Designing a nanobody against an actinomycete dimethyladenosine transferase

The target is a dimethyladenosine transferase from Actinomycetota, possibly a single domain of it: MPASQYLQSRRRIVAAGPHEIFELLSDPAMHPVIDGSGTVRASRGAAEKLVLGSTFGMDMRLGVPYRITNRVVEFEQDKLIAWRHFNGHRWRYELEPVAGGTLVTETWDASRLRYKWVLRPLGFTRSTGPNMERTLERLAAHFAPEPR

The starting nanobody, numbered sequentially along its chain, is: DVQLVESGGGLVQPGGSLRLSCAASGRTDSIYTMGWFRQAPGKAREFVVAIDRDGDTIDAVSLEGRFTISRDNAKNTVYLQINSLRPEDTAVYYCASRGPATIRLILRPGGYDYWGQGTLVTVSS

All structures and effects here come from comparing computed models, and none is measured.

The first trial makes I58W/D59W/T102V in the template, the best design so far, and the predicted result is a large decrease in binding. The model cannot place this variant reliably. In the template, CDR2 residue I58 sits against target Y66, I68 and F86, while D59 holds target R67 through a salt bridge and a backbone hydrogen bond. Two tryptophans probably crowd this strand, and the charge pair is gone.

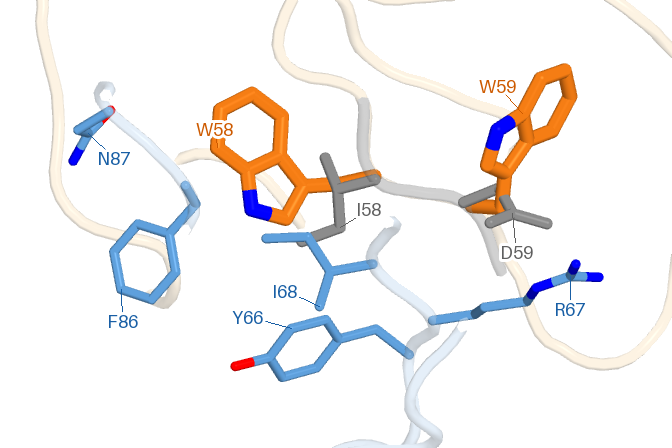
I58W/D59W near target Y66, R67, I68 and F86, with old side chains gray, new ones orange and target residues blue. Each close-up shows one of several predicted models, with close polar atoms joined by dashes; the text follows the consensus of the predictions, so the two can differ.

For the binder carrying D56T/D59W/P100W, predicted association is strongly disfavored relative to the template. No dependable pose emerges. D56 had formed salt bridges with target R71 and R84, and P100 in CDR3 had rested on target Y115. Removing two acids that face arginines is a plausible cause.

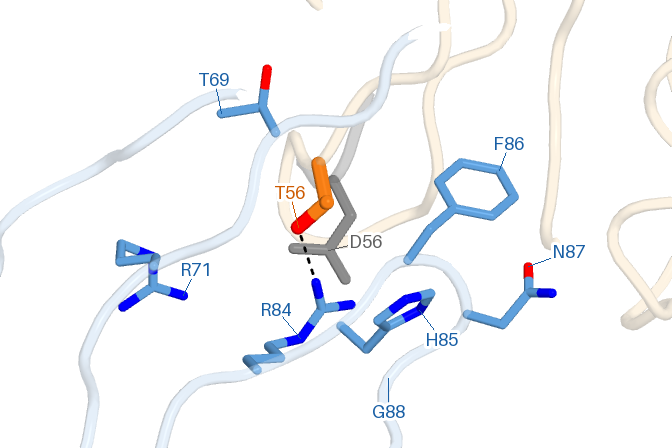
D56T near target R71, R84, F86 and G88.

Computed against the template, D56E/T57I/L107N is strongly negative for binding, and its placement is uncertain. Glutamate keeps the charge, but its extra carbon may spoil the hydrogen bond from D56 to the target G88 backbone. Asparagine also puts a polar group where L107 covered target Y66.

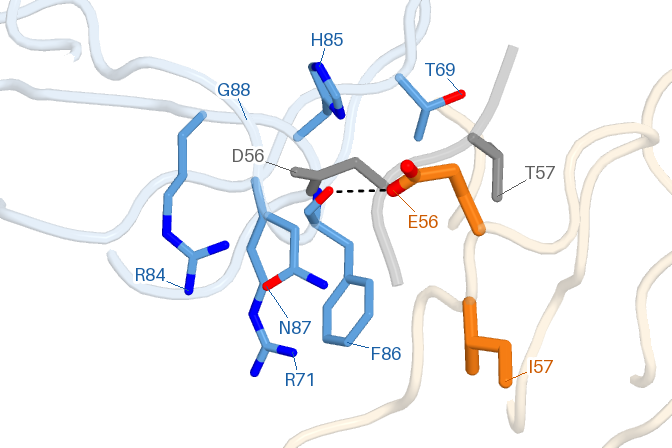
D56E/T57I near target T69, R71, R84 and G88.

Incorporating D52F/I106K is predicted to reduce affinity sharply, leaving no settled pose. Both original residues lie against target F86, and D52 also hydrogen bonds to the target N87 backbone. Phenylalanine cannot make that bond, and lysine brings charge to a hydrophobic contact.

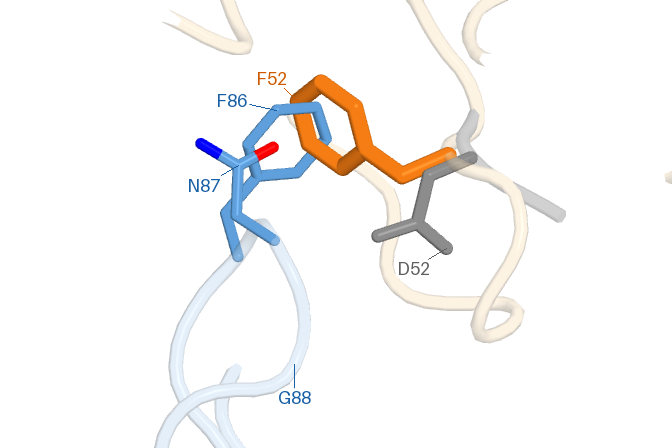
D52F, overlaid on the template's pose, near target F86 and N87.

With D54T/I58V/R104L, the predicted change in binding is an increase. T54 trades a salt bridge with target R84 for a hydrogen bond, and the smaller V58 keeps the contacts of isoleucine. L104 settles against target L62, which arginine only grazed, a sensible hydrophobic pairing. Binder T102 gains target V118, while D52 loses its contacts with target F86 and N87. The three changes share the credit and enter the template.

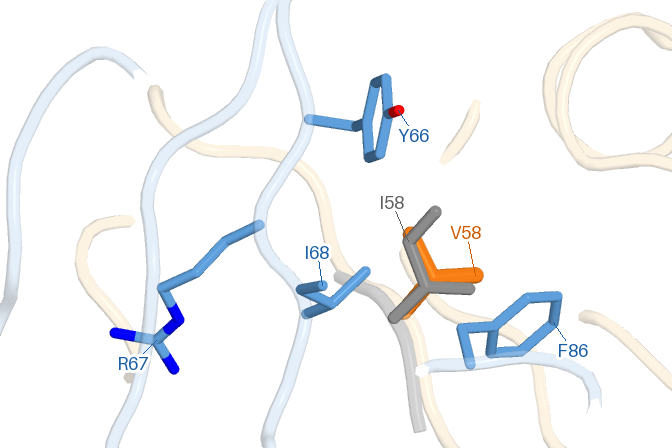
I58V near target Y66, I68 and F86.

The binder carrying T54W/P100V/I106L is predicted to associate far less favorably than the new template. The model finds no trustworthy arrangement. Tryptophan may be too large for the spot where T54 meets target R84, and replacing P100 could loosen CDR3 beside target Y115.

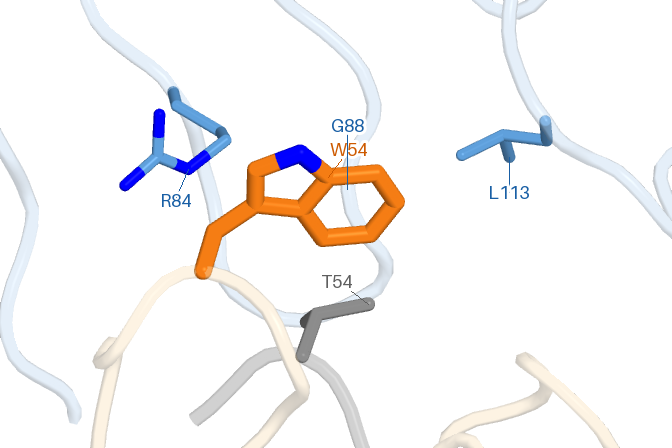
T54W near target R84, G88 and L113.

R53Y/I106V computes as positive for binding. Y53 lies against target Y115, which arginine hardly reached, and removes a positive charge that in the starting model sat near target R114. V106 keeps the contact with target F86. Binder D52 regains F86, D56 picks up target H85, and T54 now bonds to target R84 through its backbone, though T102 loses target V118. Tyrosine looks the likelier contributor, and both changes are carried forward.

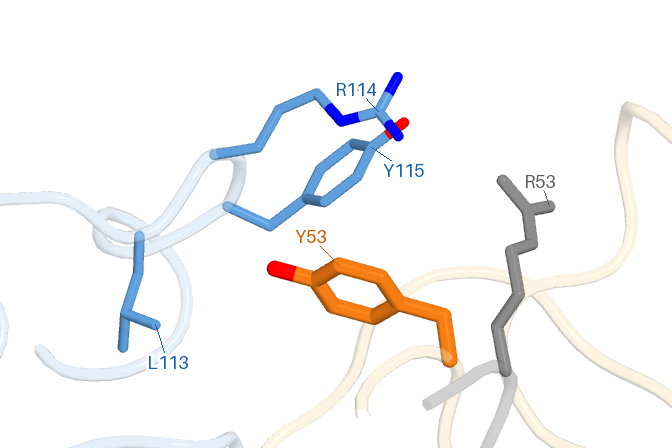
R53Y near target L113, R114 and Y115.

Introducing D56E/P100A/L107R is expected to cut affinity severely. The pose is again unresolved. Alanine offers less surface than P100 did to target Y115 and W117, and arginine replaces the leucine on target Y66. D56E has now appeared in two poor variants, which casts suspicion on the longer acid without isolating it.

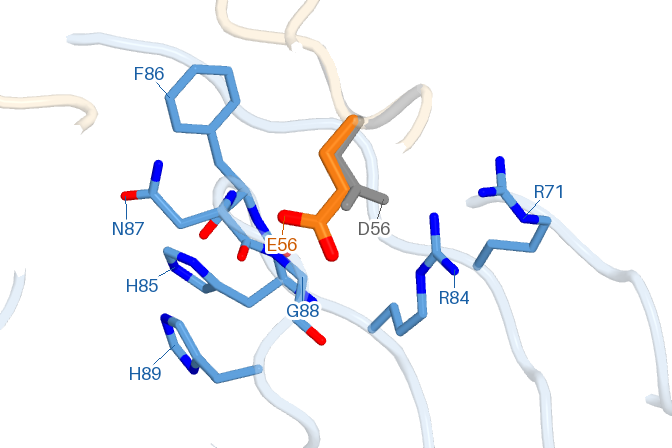
D56E, overlaid on the template's pose, near target R84, H85, F86 and G88.

For T54E/T57M/I103L, the prediction is a large drop in binding. E54 only brushes target R71 and R84, giving up threonine's backbone bond to R84 and its contact with target G88. M57 retains the backbone pairing with target T69, and L103 still meets target Y66 and F86. Binder T102 regains target V118, but Y53 leaves target Y115 and V58 leaves target I68, suggesting that CDR2 sits less well.

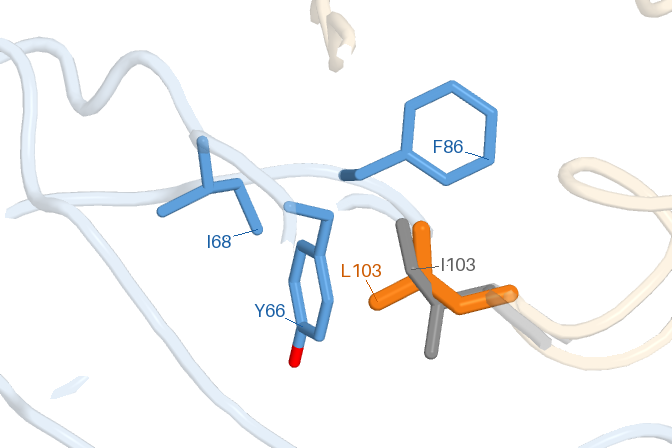
I103L near target Y66, I68 and F86.

With Y53F/T102L, modelled association is less favorable than in the template. L102 extends from target L122 to V118, L119 and P121, but F53 has no lasting contact with the target, and binder L104 loses target L122. The loss at position 53 may outweigh the broader hydrophobic contact at 102.

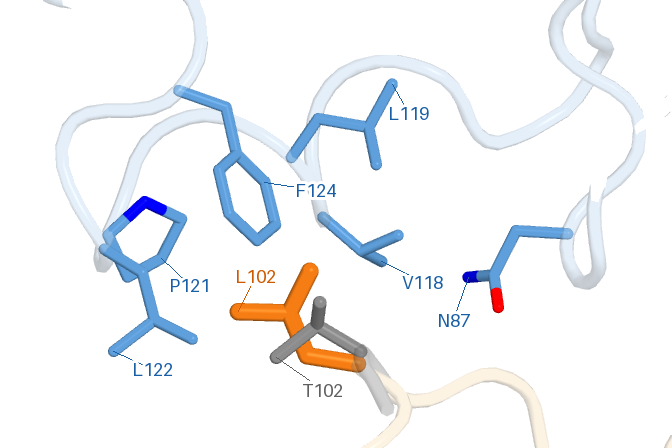
T102L near target V118, L119, P121 and L122.

Set against the template, Y32W/T57Q/I103R is computed to be very unfavorable for binding, with no convincing placement. Y32 in CDR1 had touched target Y115, and I103 had lain against target Y66 and F86. Forcing a charged arginine into that aromatic patch is the most obvious suspect.

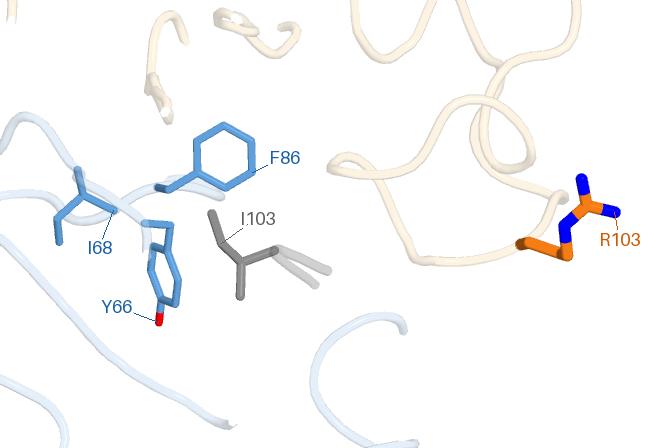
I103R, overlaid on the template's pose, near target Y66, I68 and F86.

Adding D52F/T54D/T102S should, by the model, lower affinity greatly. Locally things look reasonable: F52 touches target F86 and N87, D54 restores the salt bridge to target R84, and S102 keeps target L122. However, binder T57 loses its backbone bond to target T69, D56 loses target H85, and V58 loses target F86. The added ring may push CDR2 off its seat.

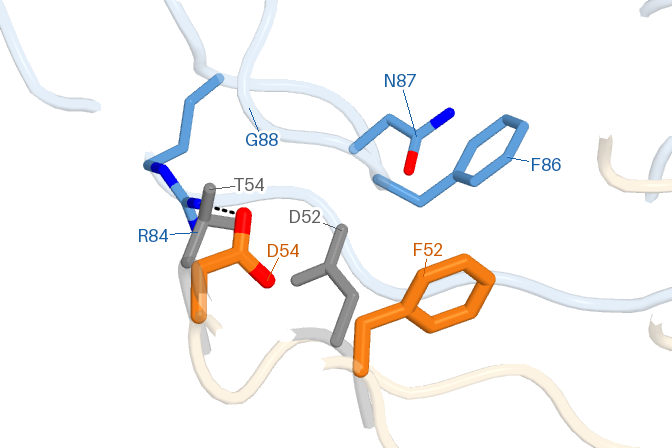
T54D/D52F near target R84, F86, N87 and G88.

The predicted effect of D29F/I51T/T102Y is a gain in binding. Y102 spreads its ring across target L119, L122 and F124, where threonine reached only L122. F29 makes no persistent contact and T51 merely grazes target F86, so tyrosine is the probable, though unproven, source. Binder I31 replaces Y32 on target Y115, Y53 adds target R114, and the I103 backbone bonds to target N87, while V58 and L104 each shed a contact. All three changes join the template.

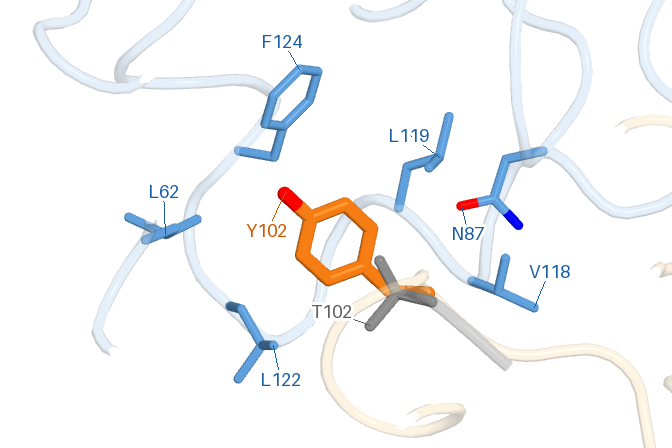
T102Y near target L119, L122 and F124.

For the binder carrying I31V/Y102R, predicted association is weaker than the template's. V31 still touches target Y115, but R102 abandons target L119, L122 and F124 for P121, and the bond from binder I103 to target N87 disappears. A charged side chain seems a poor match for this hydrophobic patch.

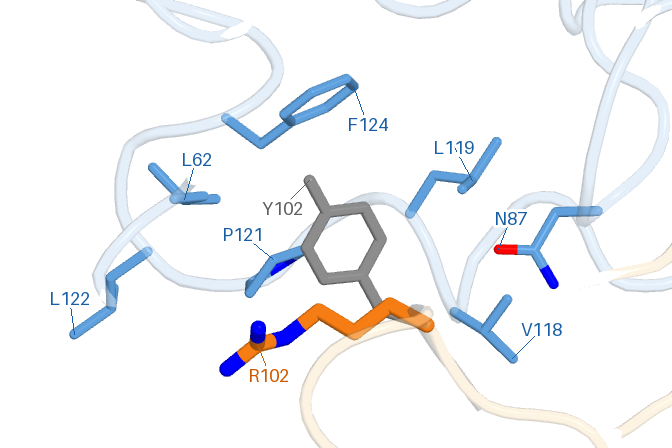
Y102R near target L119, P121, L122 and F124.

Y53F/V58I comes out strongly negative for computed binding. F53 stays on target Y115 but, lacking the hydroxyl, loses the hydrogen bonds to the backbone of target R114 and Y115. I58 adds target I68, yet binder T54 loses its hold on target R84, N87 and G88. Both variants containing Y53F fare worse, which suggests the hydroxyl matters, although the larger I58 may contribute here.

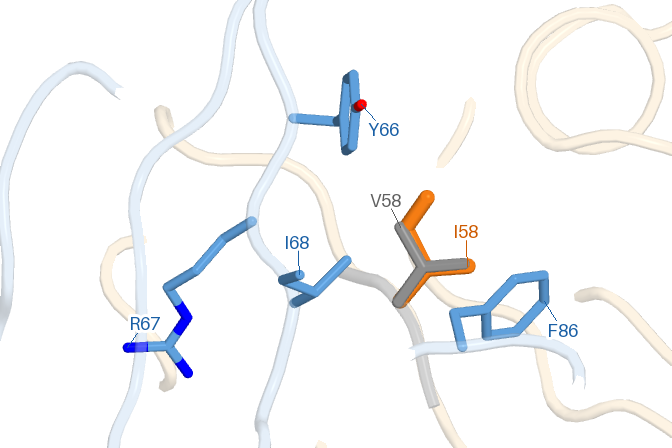
V58I near target Y66, I68 and F86.

Incorporating A50W/Y53M/D56Y is predicted to weaken affinity drastically, and the model cannot settle on a complex. The changes remove both the Y53 hydrogen bonds and the salt bridge from D56 to target R84. Tryptophan also adds considerable bulk where A50 just reached target F86.

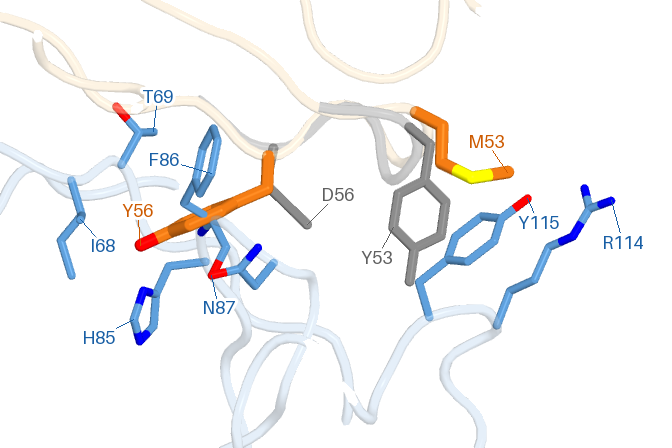
D56Y/Y53M, overlaid on the template's pose, near target H85, F86, R114 and Y115.

With D52W/I103W, the expected change in binding is a steep decrease, without a reliable pose. Both original residues touch target F86 and hydrogen bond to target N87, D52 through its side chain and I103 through its backbone. There is probably no room for two tryptophans around these residues.

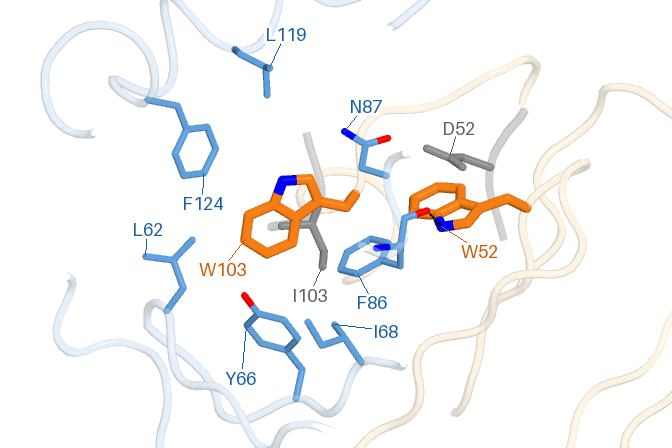
I103W/D52W, overlaid on the template's pose, near target Y66, F86 and N87.

The best design overall carries D29F/I51T/R53Y/D54T/I58V/T102Y/R104L/I106V, has a confidently modelled interface, and is predicted to bind far better than the start.

Its sequence is: DVQLVESGGGLVQPGGSLRLSCAASGRTFSIYTMGWFRQAPGKAREFVVATDYTGDTVDAVSLEGRFTISRDNAKNTVYLQINSLRPEDTAVYYCASRGPAYILLVLRPGGYDYWGQGTLVTVSS

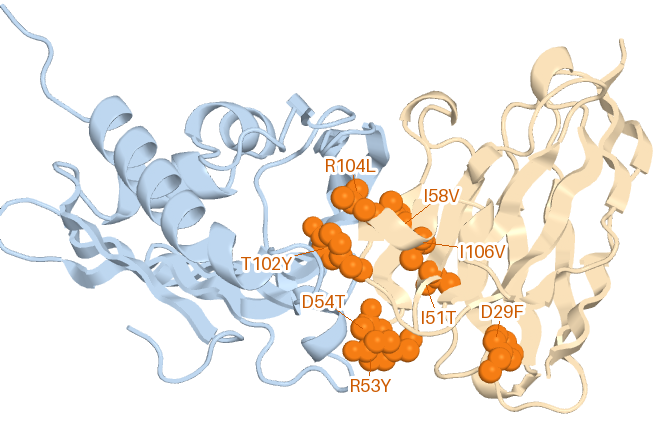
The final complex, with the target pale blue, the binder pale orange and side chains that differ from the start as orange spheres.

Although no trial isolates a single change, the predictions favor compact aliphatic side chains around target Y66 and F86: binder V58, I103, V106 and L107, with L104 reaching target L62. They favor keeping aspartate at binder positions 52, 56 and 59, facing target N87, R84 and R67, and a small neutral threonine at 54. The CDR2 backbone should stay paired with the target strand at R67.

Larger rings are favored at the edges, with binder Y53 bonding to the backbone of target R114 and Y115, and binder Y102 covering target L119, L122 and F124. Binder I31 and P100 complete the contact with Y115. The predictions argue against tryptophan or other added bulk in the center, charged or polar replacements on the hydrophobic patches, and even conservative departures from D56 and Y53.